Researcher: The target is a RelE/ParE family toxin from a type II toxin-antitoxin system of unclassified Candidatus Altiarchaeales: MFTIIPGPGAKKFLKNLNKKIRERILNKIRGLSENPRPIGSIKVVGEKDTYRIRIGDYRVLYEIYYDREIILVAKIDRRDRIYG

The starting binder is a nanobody: QVQLQESGGGLVQAGGSLRLSCAASGRTDDIFNMAWFRQTPGKEREFVAAINIWLGLPLYADSVKGRLTISRGNAKNTVSLQMNVLKPDDTAVYYCAAETYSRGRITEYWGQGTQVTVSS

This is the structural model for those sequences.
């Protein structure tokens, strides 16, 4: 089982979200504890053990530290609905 | 620095219940995990339960599964341990612990402990 640590940016982002959306994202993050690379998780090229997962319009960037069984949730952001 | 204060310990008869509480104060924003440990005289400190403060994910020692429940409390950075169907073997000093994460470093903090005594 992996211990999940909230990065400060991720904590701040979630604090400002609608409760329903926040819980959807948190439920997906909780699943990383037992399965750090679920279906749909994409490895970030050029970064050691760093992955991204999508929940609707939101993206979660996380880092896996296998030695310590730790997952750091580094960033959460929203993809703009209008692609510029 | 983080300070931890346990409460709720005491004397109870076997089969009874107690609820322990632990409140964190000081620089608590970086706390990600809080836990309960216990220690009987002459033995090493034993893990009981932990909870991820951010996610609410609990973890239990096998010896306490089904009888003890850890949860986040009503107040921020507070956890409680609901202890049911208590046995004399549960008699111990119960310690609260917290872990913080900042700039790649995990730091542990400990409370002073609260005595739980389960009589036959």
């Amino acid at each position: 089982m992996f211990t999940i640590i909230p990065g400060p940016g991720a904590k701040k982002f979630l604090k400002n979200l609608n409760k329903k959306i926040r819980e959807r994202i948190l439920n997906k993050i909780r699943g990383l504890s037992e399965n750090p690379r679920p279906i749909g998780s994409i490895k970030v090229v050029g970064e050691k053990d760093t992955y991204r997962i999508r929940i609707g319009d939101y993206r979660v960037l996380y880092e896996i530290y296998y030695d310590r069984e730790i997952i750091l949730v580094a960033k959460i952001d929203r993809r703009d609905r209008i692609y510029g | 620095q983080v300070q931890l204060q346990e409460s709720g310990g005491g004397l109870v008869q076997a089969g009874g219940s107690l609820r322990l509480s632990c409140a964190a104060s000081g620089r608590t924003d970086d706390i990600f995990n809080m836990a309960w440990f216990r220690q009987t005289p002459g033995k090493e400190r034993e893990f009981v339960a932990a909870i991820n403060i951010w996610l609410g994910l609990p973890l239990y020692a096998d010896s306490v599964k089904g009888r003890l429940t850890i949860s986040r409390g009503n107040a921020k950075n507070t956890v409680s341990l609901q202890m049911n169907v208590l046995k004399p073997d549960d008699t111990a000093v119960y310690y609260c612990a917290a872990e913080t994460y900042s700039r790649g470093r995990i730091t542990e903090y400990w409370g002073q402990g609260t005595q739980v005594t389960v009589s036959s």

Where do they meet?

Modeller: The structures and binding effects here all come from computation, not experiment. Numbering runs sequentially along each chain, without an antibody scheme. The binder's CDR2 loop sets W54 and L55 against a hydrophobic patch formed by target I4, P6, L14, L26, I29 and V73, beside R30. Binder F32 in CDR1 and Y101 in CDR3 meet the target strand around I5.

Researcher: What does D29E/L55K/Y101L do? Binder D29 makes a backbone hydrogen bond to target K11, L55 touches target I4, I29 and R30, and Y101 covers target I5 and L72.

Modeller: Predicted binding is much weaker, with no reliable placement of the binder. Lysine probably suits neither the hydrophobic patch nor positive R30, though the other substitutions may contribute.

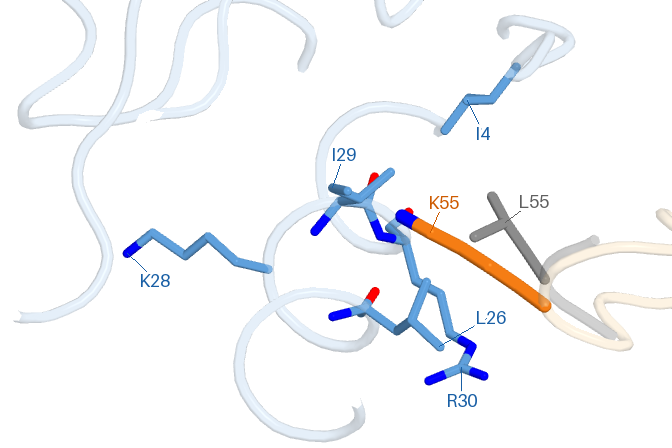
L55K overlaid on the earlier pose near target I4, I29 and R30, with the old side chain gray, the new one orange and target residues blue. Each close-up shows one of several predicted models, with close polar atoms joined by dashes; the text goes by what most predictions agree on, which may be fewer bonds.

Researcher: And W54E/L55Y/Y101D? It changes two of those positions plus W54, which spans the hydrophobic patch.

Modeller: It is far less likely to bind, by the model, and its pose is uncertain. Burying two carboxylates where aromatic rings met nonpolar surface is probably costly.

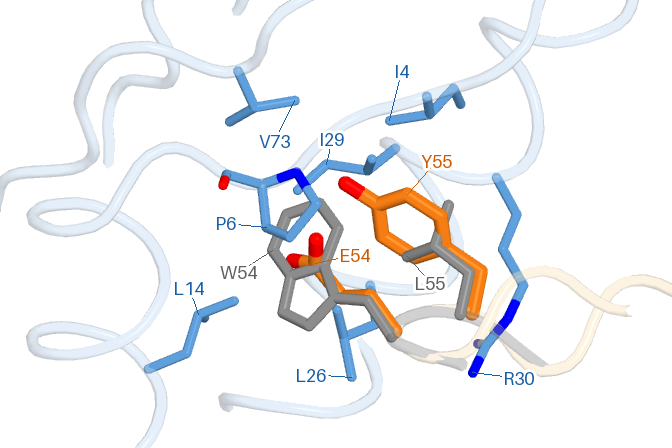
W54E/L55Y overlaid on the earlier pose near target I4, L14, L26 and R30.

Researcher: W54F/S102Y puts a smaller ring on that patch and replaces a CDR3 serine with no lasting contact. What happens?

Modeller: Predicted affinity is lower. F54 keeps target P6, L14 and L26 but loses I4, I29 and V73. Reduced coverage in this version of the loop could be responsible, as could S102Y.

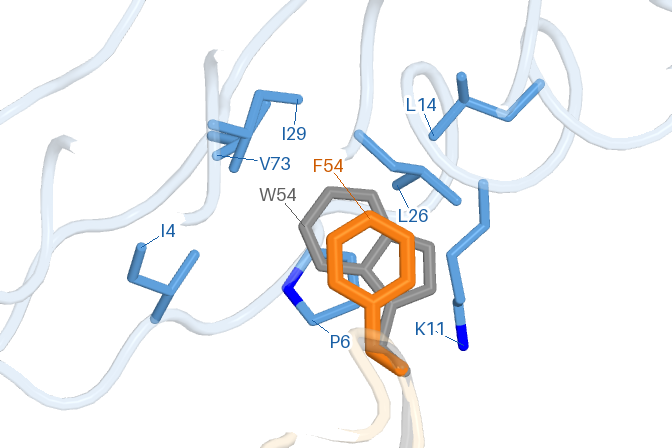
W54F among target P6, L14, L26 and V73.

Researcher: What about L55F/E108T? L55 lies against target I4, I29 and R30, while E108 in CDR3 has no regular partner.

Modeller: The pair is predicted to stabilize the complex and becomes the best design so far. F55 covers target I4, P6, L26 and I29 and retains the backbone hydrogen bond to R30. Binder W54 gives up I4, L26 and I29 and meets target K15, which also forms a salt bridge with binder D29. This repacking may explain the gain, but E108T is not tested separately.

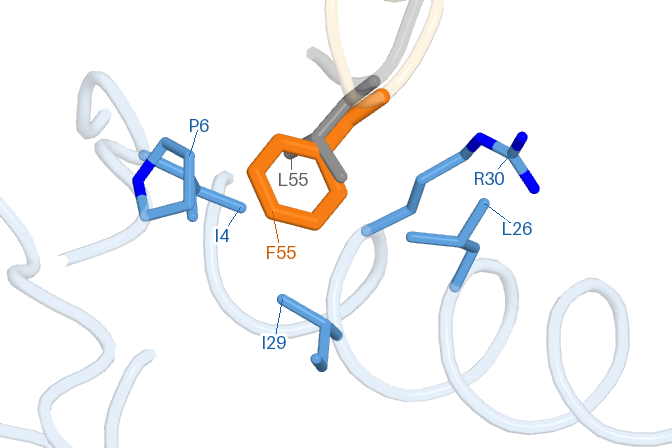
L55F beside target I4, P6, L26 and I29.

Researcher: From there, how does N33Q/W54F/F55V fare? Binder N33 has no persistent contact, W54 now touches target P6, K11, L14 and K15, and F55 occupies the patch.

Modeller: Predicted binding is stronger, and all three substitutions carry forward. F54 reaches the whole patch, V55 meets target I4 and R30, and Q33 grazes target T3. Binder I106 gains target I5. The K15 salt bridge goes, but so does a close approach between binder R72 and like-charged target R30. Phenylalanine covered less beside leucine, so a small neighbor may help it settle.

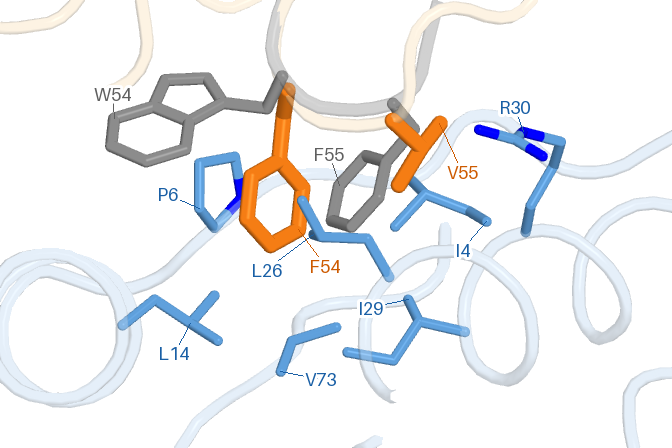
W54F/F55V among target I4, P6, L26, I29 and R30.

Researcher: What comes of V55L/E99L/S102Y? Of the old residues, only V55 has steady contacts, with target I4 and R30.

Modeller: Predicted affinity is much lower. L55 adds target I29, while binder F54 loses I4, I29 and V73. Leucine may crowd the ring, although both trials pairing F54 with L55 also contain S102Y.

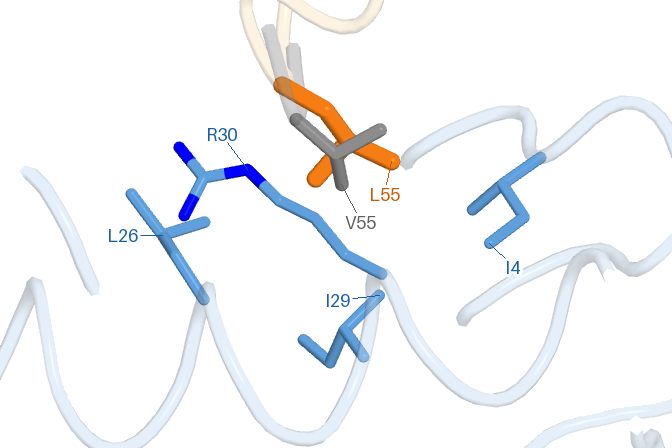
V55L beside target I4, L26, I29 and R30.

Researcher: And V55I/Y101I/G104Y? Besides that valine, it changes Y101, on target I5 and L72, and G104, which brushes target R68.

Modeller: By the model, this variant is much less likely to bind. No dependable pose emerges. Losing the ring at 101 or adding bulk at 55 or 104 could each spoil the fit.

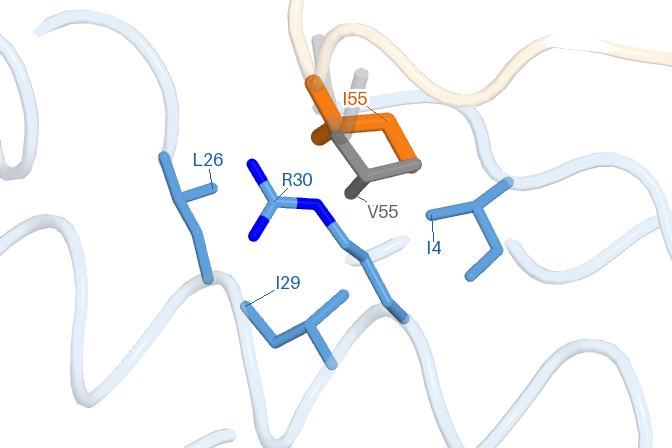
V55I near target I4, L26, I29 and R30.

Researcher: N52K/V55I changes the valine along with binder N52, which hydrogen-bonds to the backbone of target I4. What is the result?

Modeller: It is predicted to destabilize the complex greatly, leaving the contacts unresolved. Long, charged lysine probably cannot reproduce the short amide's bond, though isoleucine may also hurt.

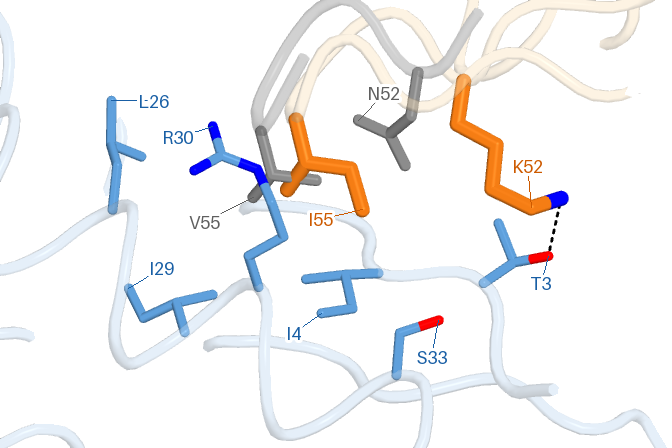
N52K/V55I near target T3, I4, R30 and S33.

Researcher: What about N52W/F54L/I106Y? N52 makes that backbone bond, F54 fills the patch, and I106 rests on target I5.

Modeller: Predicted binding is far weaker, without a trustworthy pose. Plausibly, tryptophan disrupts the bond and leucine underfills the patch, but the three effects cannot be separated.

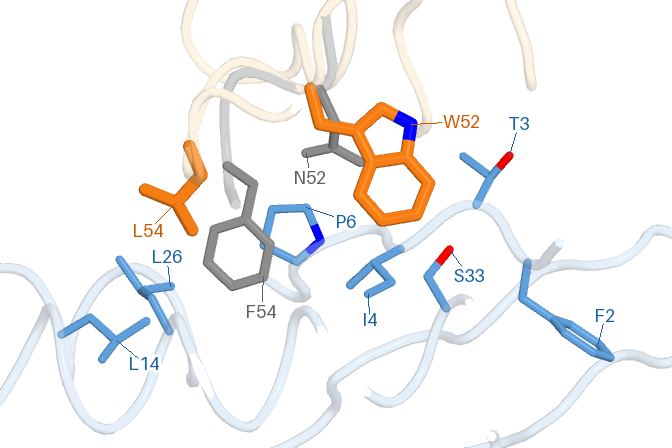
N52W/F54L overlaid on the earlier pose near target T3, I4, P6 and L14.

Researcher: How does G56N do? This CDR2 glycine has no consistent target contact.

Modeller: Predicted affinity is higher, so N56 joins the best design so far. It only skims target R30, and so light a contact does not explain the gain.

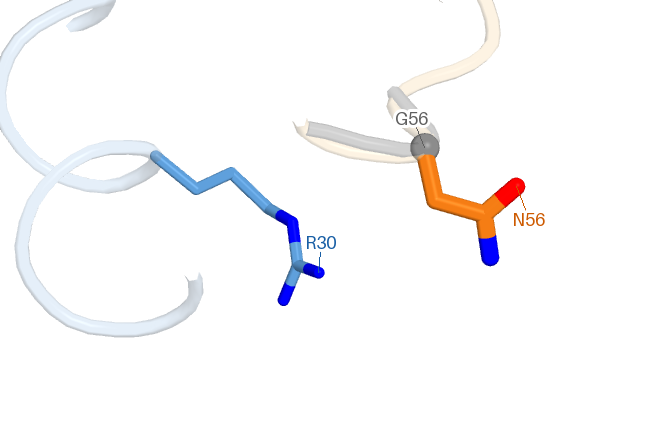
G56N beside target R30.

Researcher: And F32I/V55D? F32 lies over target T3, I5 and P6, while V55 now touches target I4, I29 and R30.

Modeller: The model makes binding much less likely and cannot place the binder reliably. Despite nearby R30, aspartate may be too polar for this spot, and isoleucine lacks the ring's broad face.

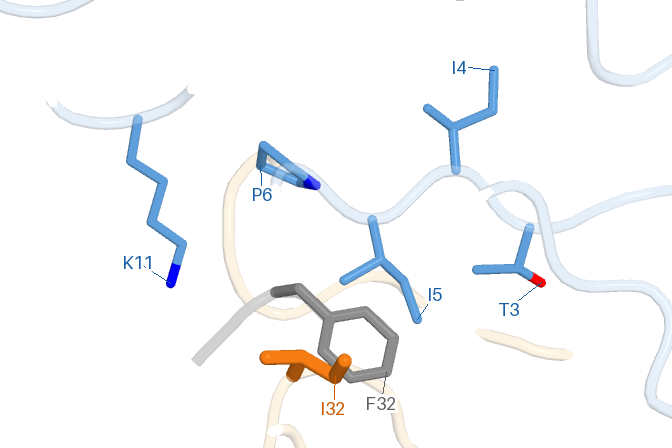
F32I near target T3, I5 and P6.

Researcher: What does V55A/Y101F/I106T do? V55 has those same partners, Y101 covers target I5 and L72, and I106 also meets I5.

Modeller: Predicted binding is much weaker. A55 keeps only the backbone bond to target R30, and T106 scarcely reaches I5, while F101 retains both partners. Lost hydrophobic packing is a likely cause, though the missing hydroxyl could matter too.

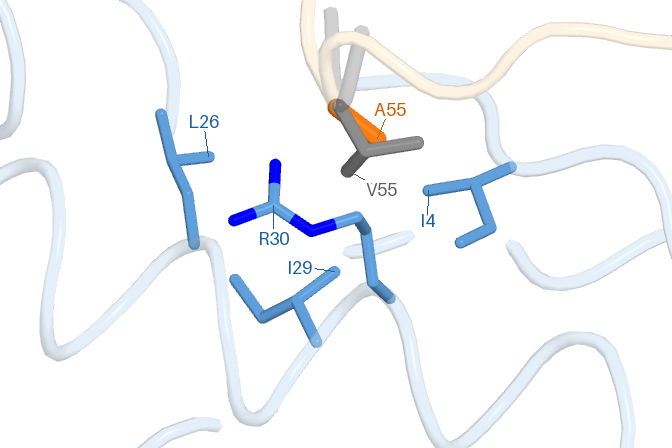
V55A beside target I4, I29 and R30.

Researcher: F54N/N56L replaces the ring on the patch and the asparagine skimming target R30. How does it fare?

Modeller: It is predicted to destabilize the complex severely, and no clear pose results. A small polar amide at 54 is probably a poor match for so much nonpolar surface.

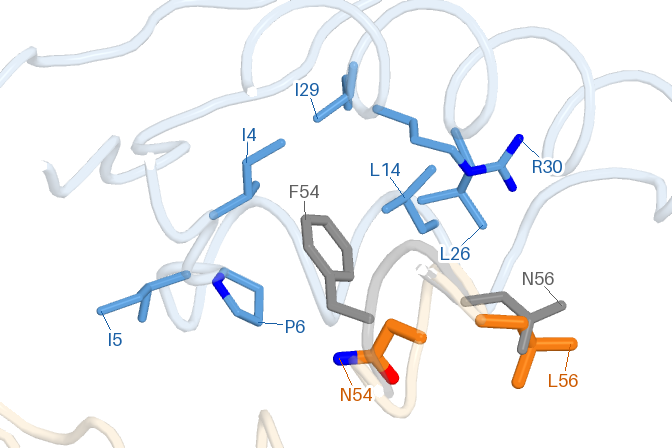
F54N/N56L overlaid on the earlier pose near target I4, L14, L26 and R30.

Researcher: What about Y101S alone, at the contact with target I5 and L72?

Modeller: Predicted affinity is far lower. S101 loses L72 and just grazes I5, and binder F54 loses target I29. This trial isolates position 101, suggesting that the ring supplies packing that serine cannot.

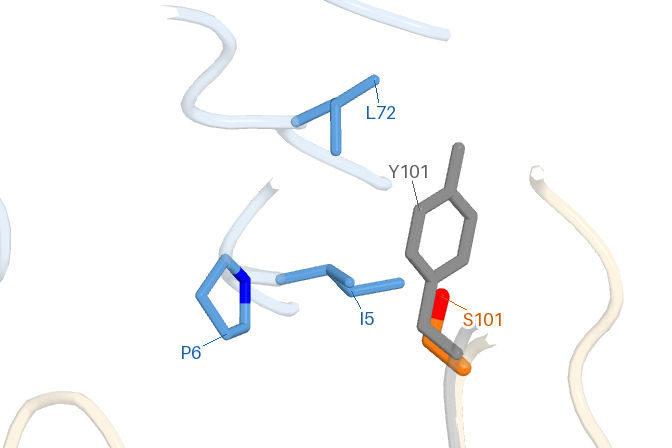
Y101S beside target I5, P6 and L72.

Researcher: And F32L/N52D/I106Y? F32 covers target T3, I5 and P6, N52 bonds to the target's I4 backbone, and I106 touches I5.

Modeller: Binding is far less likely by the model, with no credible placement. Aspartate lacks asparagine's side-chain hydrogen-bond donor, which may matter, as may the altered shapes around I5.

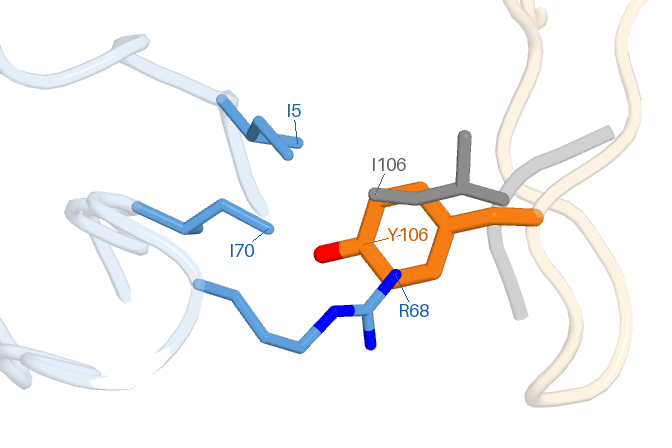
I106Y overlaid on the earlier pose near target I5, R68 and I70.

Researcher: What happens with N56D, where asparagine lightly touches target R30?

Modeller: Predicted binding is essentially unchanged, and N56 stays. Aspartate also just brushes R30, so its negative charge brings no evident benefit.

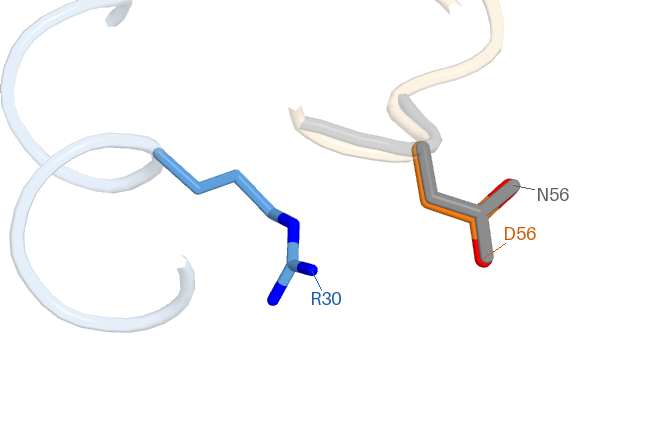
N56D beside target R30.

Researcher: How about N56G/I106F, changing that light contact and the isoleucine on target I5?

Modeller: Predicted affinity is much lower. G56 loses touch with R30, while F106 reaches target I5, R68 and I70. Undoing G56N probably contributes, and the contacts do not reveal whether the larger ring adds a penalty.

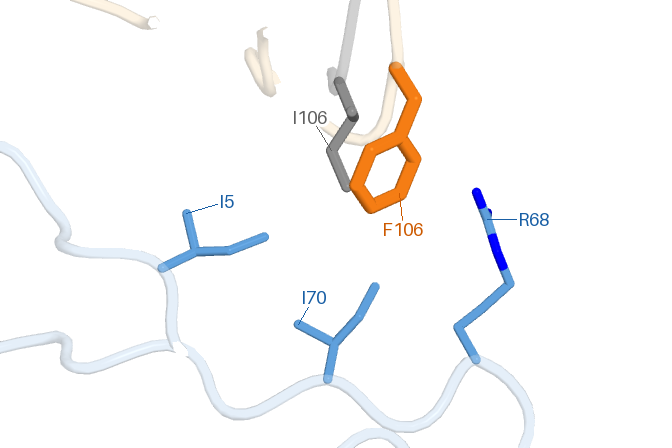
I106F beside target I5, R68 and I70.

Researcher: Which design is best overall?

Modeller: The one carrying N33Q/W54F/L55V/G56N/E108T, with far stronger predicted binding than the start: QVQLQESGGGLVQAGGSLRLSCAASGRTDDIFQMAWFRQTPGKEREFVAAINIFVNLPLYADSVKGRLTISRGNAKNTVSLQMNVLKPDDTAVYYCAAETYSRGRITTYWGQGTQVTVSS

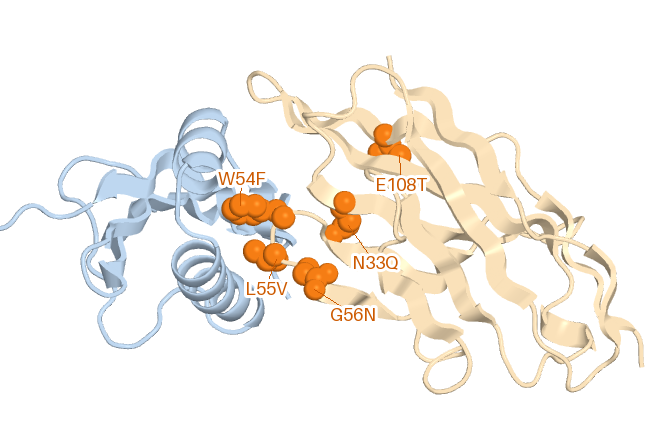
The final complex, with the target pale blue, the binder pale orange and side chains that differ from the start as orange spheres.

Researcher: What does this target want from a binder?

Modeller: The predictions favor an aromatic ring at binder position 54 on the hydrophobic patch, with a nonpolar neighbor of matching size at 55. Phenylalanine with valine does best among the designs tried. They also favor keeping N52 for its bond to the target's I4 backbone, and F32, Y101 and I106 around target I5, with the most direct evidence for Y101. At 56, asparagine or aspartate is preferred to glycine. At the edges, binder L57 rests on target R30, while binder D29 and D30 engage target K11 through a backbone hydrogen bond and a salt bridge, respectively.

The predictions argue against charged or small polar residues at 54, 55 and 101. More tentatively, since these substitutions come in combinations, they disfavor alanine, leucine or isoleucine at 55 beside F54, and replacing F32, N52 or I106.